Interviewer: The target is a putative minor capsid protein from Granulicatella, or possibly one domain of it: MKNVKQLLRLIKPTLIHTVEYQEYTDQDRNHTASYKDAVSIEHCRVDVQRTYTQNSNTESESISAVLFMFNGLTKPFVPLKEKSRVIHNGKTYRIYKIVDNYEPFTNTLFSYEVELINEA

The starting nanobody, numbered sequentially along its chain, is: QVQLVESGGGLVQPGGSLRLSCVASGFFSFFYDMNWFRQAPGKEREFVAGVSWIVYSAYYADSVKGRFTVSRDDAKNTVYLQMNSLKPEDTGVYYCKRSYRNHRFNLWGQGTQVTVSS

The predicted pose of the binder on its target:
Amino acid sequence: MKNVKQLLRLIKPTLIHTVEYQEYTDQDRNHTASYKDAVSIEHCRVDVQRTYTQNSNTESESISAVLFMFNGLTKPFVPLKEKSRVIHNGKTYRIYKIVDNYEPFTNTLFSYEVELINEA
Amino acid sequence: QVQLVESGGGLVQPGGSLRLSCVASGFFSFFYDMNWFRQAPGKEREFVAGVSWIVYSAYYADSVKGRFTVSRDDAKNTVYLQMNSLKPEDTGVYYCKRSYRNHRFNLWGQGTQVTVSS
């Protein structure tokens, strides 16, 4: 990315979402996962899997959505934790994987890509 | 509305050129791999060219190297395929595809027809 500032200006109008994030803490004695209180994450982007026909061919390994977060735009911009919950438009997802993207010239964290699966 | 719309196809003589466009709506294409595929009648879709955001470089099928160039304009949310030195074998419907890493998180356009004929 040659001009991060220009790229962020192009990205900013796409960051129209607010999600609720509940950080995973650990399983408790009843084998039930526990979570911290929800925190709103603003100025982010959720792209969802387009489901049109579904044949549910059990491609269950496919991700259901991606949450994009950008340093300097998303509030708060903090590392999220795998297994945590993300709620968007009344739908609950679980964080499957987080990808960190760094600026090529400054080694500054640029964005997170948060891969989401449906909570079973 | 999340979609990909291709344009720029047409009829051209062998040796001619065409430029295809793929306009993305409803998502920011920069963070995805954007690919061109083509399908001749009676054949399977085959990869033609693509550009990866991860390495920010282009890659091509052997059959089109040196003749086709893929590029992207992030400000316009658009990917281009410049096709030069066209051959009859390049005839087919050209599709734009969004891919996200290794996942089945794909999106296809409806395609644009390219016909290379005398």

Designer: Every structure and binding outcome here is a computed prediction, not a measurement.

Interviewer: The first round swaps the binder's Phe31 to Leu and Phe105 to Pro. Stronger or weaker?

Designer: Weaker, by prediction. In CDR3, Phe105 covers target Val48, Gln49 and Ile63 through Val66, whereas proline only grazes Thr51 and Tyr52. The pose shifts, and Leu31 in CDR1 keeps target Phe68 but loses Ile11 and Phe70. Reduced nonpolar contact probably explains the drop.

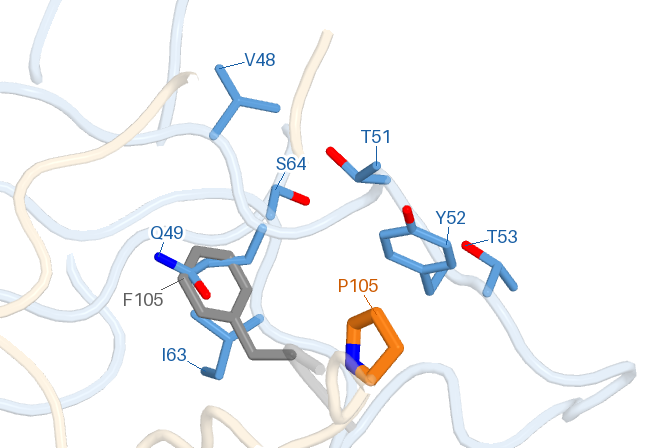
Phe105 to Pro near target Val48, Gln49 and Ile63, with the old side chain gray, the new one orange and target residues blue. Dashes in these pictures mark polar contacts in a single prediction; only those that persist from model to model count as bonds in the text.

Interviewer: If we make Tyr32 to Leu and Tyr100 to Phe, do we lose affinity?

Designer: Yes, predicted affinity falls sharply, and no reliable pose emerges. Tyr32 hydrogen-bonds to target Asp47, and Tyr100 to target Glu113 and Glu115. Neither replacement has a hydroxyl for that job, though either swap could be responsible.

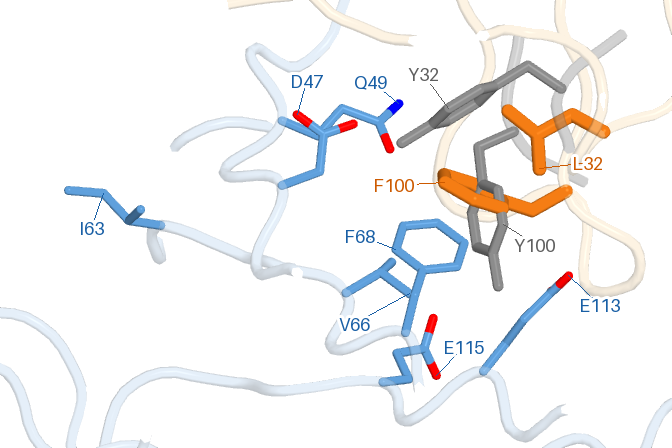
Tyr32 to Leu and Tyr100 to Phe, with target Asp47, Phe68, Glu113 and Glu115.

Interviewer: Would Asn102 to Ser be an upgrade?

Designer: More of a wash in the prediction, so the parent sequence stays. Unlike the asparagine, Ser102 hydrogen-bonds to target Glu115. But the pose shifts, and added CDR1 packing seems offset by CDR3 losing target Val48 and Ile63.

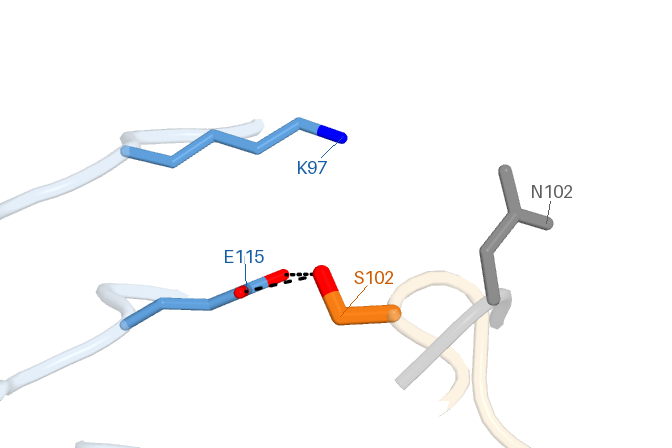
Asn102 to Ser, with target Lys97 and Glu115.

Interviewer: Would you keep or drop Gly26 to Ser with Tyr32 to Trp?

Designer: Drop it; modelled binding suffers badly, with no trustworthy pose. Gly26's backbone bonds to target Arg45, perhaps in a shape serine resists. Tryptophan may also be too bulky for Tyr32's place between target Asp47 and Phe68.

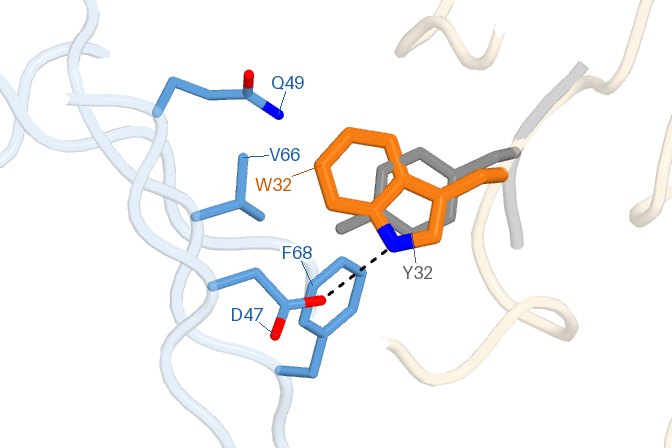
Tyr32 to Trp, with target Asp47, Val66 and Phe68.

Interviewer: I'm worried Phe30 to Leu and Phe31 to Leu might wreck binding. Should I be?

Designer: No, predicted binding hardly moves, and we retain the parent sequence. Leu30 keeps Leu7 and adds Leu10 on the target's helix, while Leu31 keeps target Ile11, Phe68 and Phe70. Nonpolar bulk apparently suffices here without rings, which casts suspicion on the proline in round one.

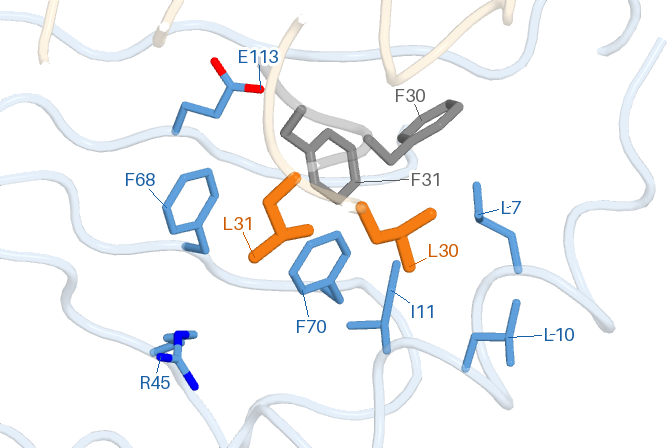
Phe30 to Leu and Phe31 to Leu, with target Leu7, Leu10, Ile11, Phe68 and Phe70.

Interviewer: Phe28 to Val with Tyr32 to Asp: stronger or weaker?

Designer: Much weaker, the prediction says, and the placement is uncertain. Valine has less reach than Phe28, which rests on target Ile11 and Thr14. Asp32 would bring negative charge toward target Asp47, plausibly turning a hydrogen bond into repulsion.

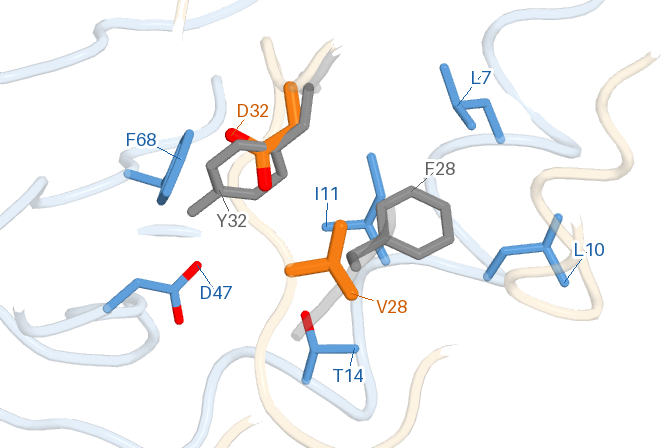
Phe28 to Val and Tyr32 to Asp, overlaid on the parent's pose, with target Ile11, Thr14 and Asp47.

Interviewer: Do Phe27 to Lys and Phe105 to Asn cost affinity?

Designer: Yes, computed affinity falls. Phe27 only brushes target Arg45 and Asp47, and lysine finds no lasting partner. In a shifted pose, Asn105 touches target Gln49 and bonds to Arg50's backbone, probably a poor exchange for the ring's broad coverage.

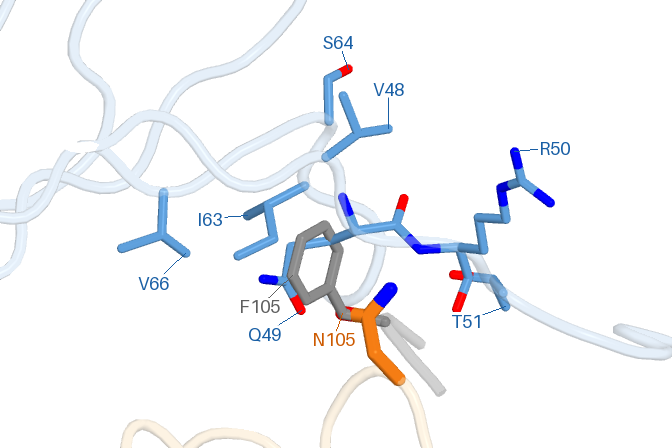
Phe105 to Asn, with target Val48, Gln49, Arg50 and Val66.

Interviewer: Suppose we combine Ser29 to Val with Asn102 to Ser. An upgrade?

Designer: Yes, a predicted upgrade, and the new parent sequence. Ser102 now rests on target Ile63. Position 29 has no steady contact before or after, but Phe28 and Phe31 gain target Arg45, and target Ile11 passes from Phe31 to Phe30. Since Ser102 alone is neutral, valine may help by shaping CDR1.

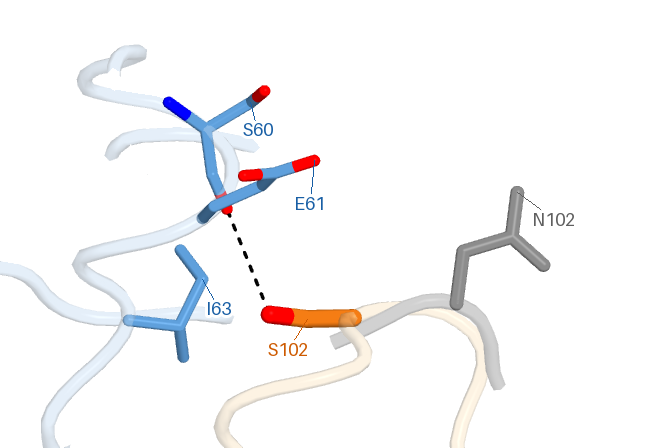
Asn102 to Ser, with target Ser60, Glu61 and Ile63.

Interviewer: Keep or drop Tyr100 to Arg with Phe105 to Asn?

Designer: Drop it; predicted binding is far worse, with no dependable pose. Arginine might seem suited to Tyr100's acidic partners, target Glu113 and Glu115. But both departing rings lie against target Val66, and polar replacements may leave it poorly covered.

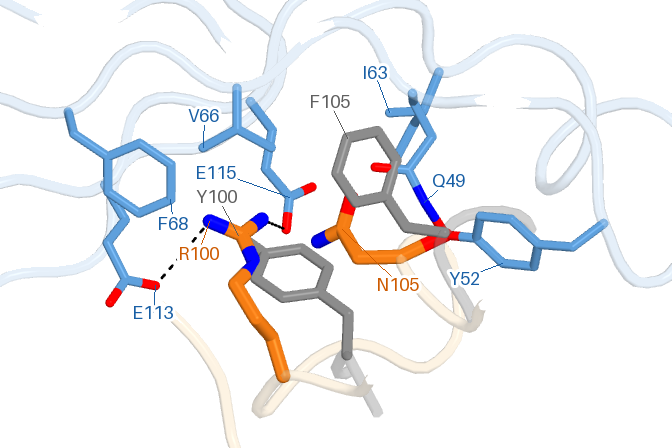
Tyr100 to Arg and Phe105 to Asn, with target Val66, Glu113 and Glu115.

Interviewer: Should I worry about Ser102 to Arg?

Designer: Yes, binding is predicted to worsen greatly. The serine's contact with target Ile63 goes, and arginine finds no replacement. The salt bridge to target Glu115 moves from Arg101 to Arg104, while Tyr32 loses target Phe68 and Phe105 loses target Val66. This lone swap suggests a long, charged side chain here unsettles the fit.

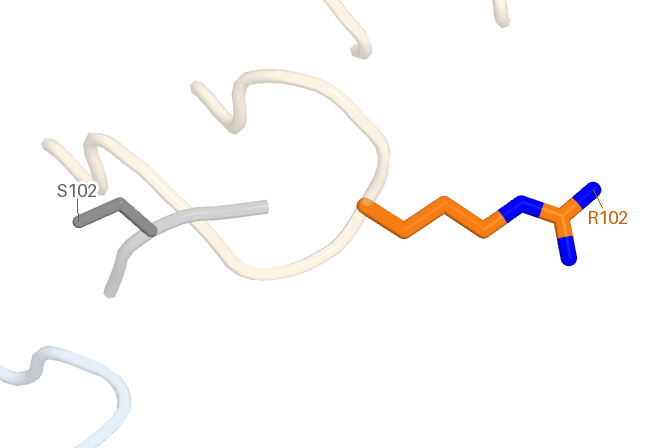
Ser102 to Arg, with the old binder overlaid on the new pose and no target residue close enough to draw.

Interviewer: Which word fits Ser52 to Arg with His103 to Glu, stronger or weaker?

Designer: Stronger, as modelled, so both carry forward. Neither position, in CDR2 and CDR3 respectively, steadily touches the target before or after, and Phe105 loses target Val48. The contacts don't explain this gain.

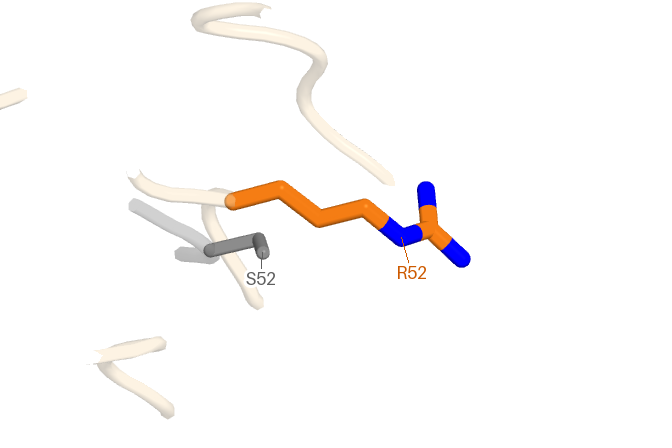
Ser52 to Arg, with no target residue close enough to draw.

Interviewer: If we make Asn106 to Ser, do we lose affinity?

Designer: No, we're predicted to gain it, and the serine stays. This CDR3 position goes from no steady contact to a backbone hydrogen bond with target Gln49, and Trp53 picks up target Leu7. The smaller side chain may let the backbone settle closer.

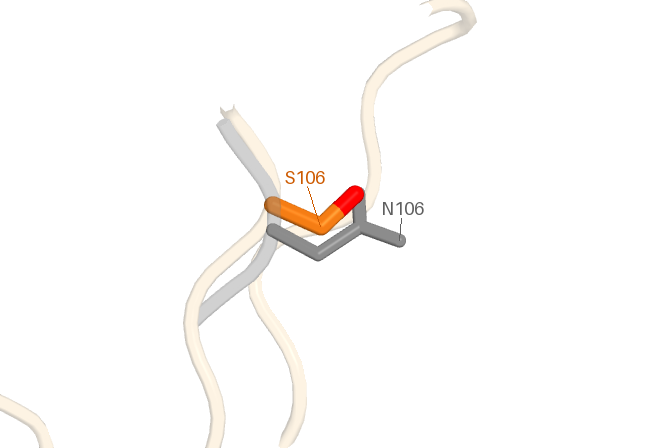
Asn106 to Ser, with no target residue close enough to draw.

Interviewer: Would Tyr32 to Val with Phe105 to Ser be an upgrade?

Designer: No, a large predicted downgrade. Val32 loses target Asp47 and Phe68, and Ser105 holds only Gln49 of the ring's former patch. Tyr100's bonds to the target glutamates also break. Both replacements seem too small to cover these strands.

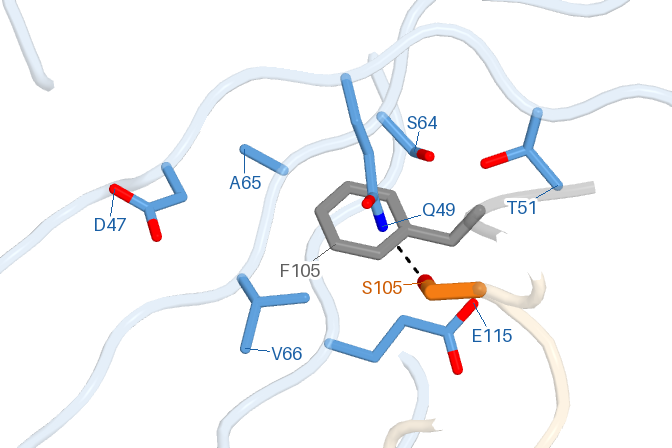
Phe105 to Ser, with target Asp47, Gln49, Ser64 and Val66.

Interviewer: Keep or drop Phe30 to Ile with Ser106 to Phe?

Designer: Drop it; computed binding suffers heavily. Ile30 retains target Leu7, Leu10 and Ile11 but loses Thr14. Phe106 forfeits the bond to target Gln49, and CDR2 loses contact with target Leu7 and Pro104. Given leucine's earlier showing at 30, I suspect the bulk at 106, though that isn't isolated.

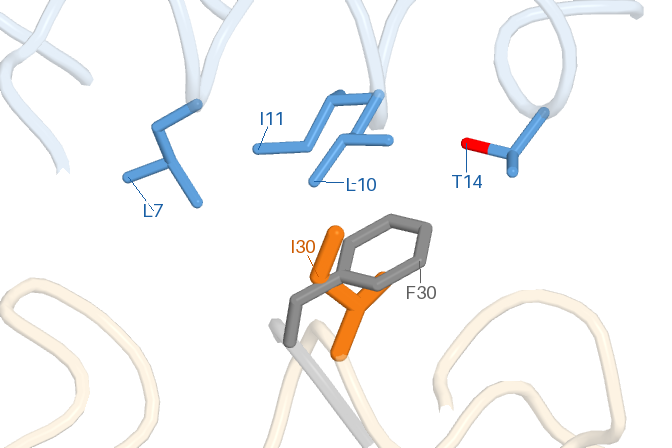
Phe30 to Ile, with target Leu7, Leu10, Ile11 and Thr14.

Interviewer: Should Phe31 to Asn with Val55 to Ile worry me?

Designer: Yes, predicted binding worsens. Asn31 keeps target Phe68 but gives up Ile11, Arg45 and Phe70. In CDR2, Ile55 packs against target Pro104, which valine only grazes, and bonds backbone to backbone with target Met1. That apparently can't offset a polar amide in a greasy site.

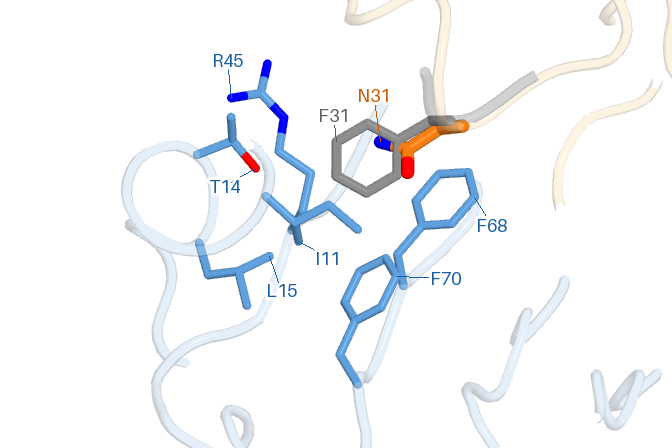
Phe31 to Asn, with target Ile11, Arg45, Phe68 and Phe70.

Interviewer: Phe31 to Asp with Arg101 to Tyr: stronger or weaker?

Designer: Far weaker by prediction, without a credible pose. Aspartate would put charge into that same greasy site, and tyrosine cannot reproduce Arg101's salt bridges to target Glu113 and Glu115. Either could be costly.

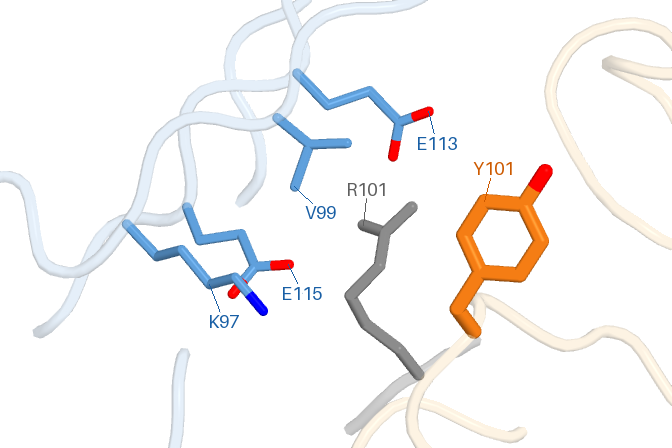
Arg101 to Tyr, overlaid on the parent's pose, with target Val99, Glu113 and Glu115.

Interviewer: Do we lose affinity with Tyr100 to Gly and Arg104 to Leu?

Designer: No, predicted affinity rises, and both swaps carry forward. Gly100 gives up the tyrosine's bonds to target Glu113 and Glu115. Leu104 surrenders links to target Gln49, Glu59 and Ser62, only skimming Gln49 and Ile117. Elsewhere, Phe31 gains target Thr14, Trp53 gains target Asn101, and Arg101 gains a backbone bond to target Lys97 while losing its Glu115 salt bridge. Glycine may let CDR3 reseat, but the swaps can't be separated.

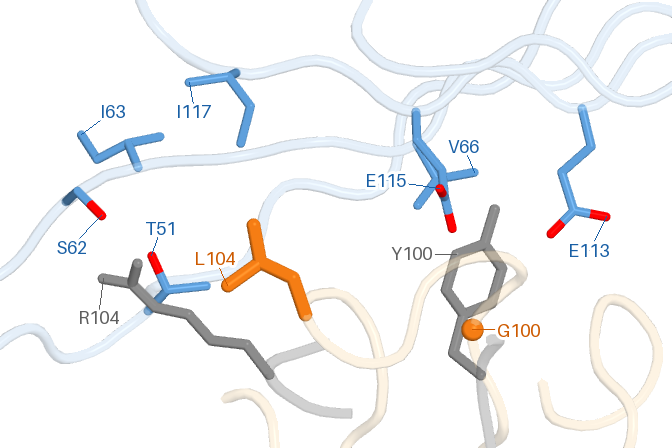
Tyr100 to Gly and Arg104 to Leu, with target Ser62, Glu113, Glu115 and Ile117.

Interviewer: Which design comes out best?

Designer: That one, with a confidently modelled interface and far better predicted binding than the start. It carries Ser29 to Val, Ser52 to Arg, Tyr100 to Gly, Asn102 to Ser, His103 to Glu, Arg104 to Leu and Asn106 to Ser: QVQLVESGGGLVQPGGSLRLSCVASGFFVFFYDMNWFRQAPGKEREFVAGVRWIVYSAYYADSVKGRFTVSRDDAKNTVYLQMNSLKPEDTGVYYCKRSGRSELFSLWGQGTQVTVSS

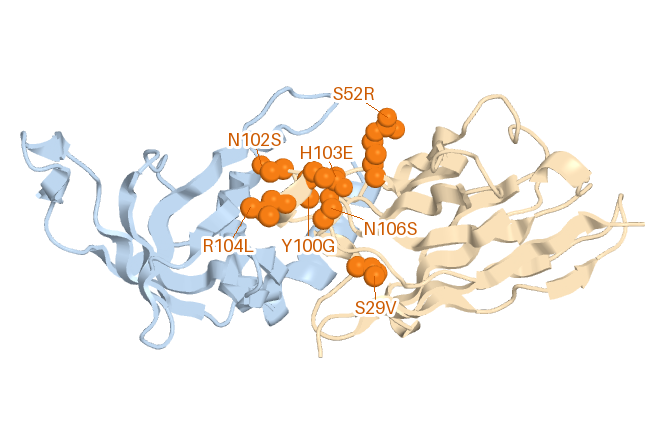
The final complex, with the target pale blue, the binder pale orange and side chains that differ from the start as orange spheres.

Interviewer: So what does this target want from a binder?

Designer: The predictions favor nonpolar bulk across its helix and neighboring strands. Binder Phe28, Phe30, Phe31 and Trp53 together cover target Leu7, Leu10, Ile11, Thr14, Phe68 and Phe70, with leucine tolerated at 30 and 31. They also favor Tyr32, bonding to target Asp47 and lying against Phe68, and Phe105, which ends up on target Ser64, Tyr96 and Glu115 through Ile117. Every variant replacing either fares worse, though always alongside another swap.

In CDR3, they favor Arg101 for target Glu113, and small serines at 102, which bonds to target Glu115, and at 106. Tyr100 is dispensable when Leu104 accompanies the glycine. They argue against polar residues at 31, small replacements at 32 and 105, arginine at 102 and probably a large ring at 106.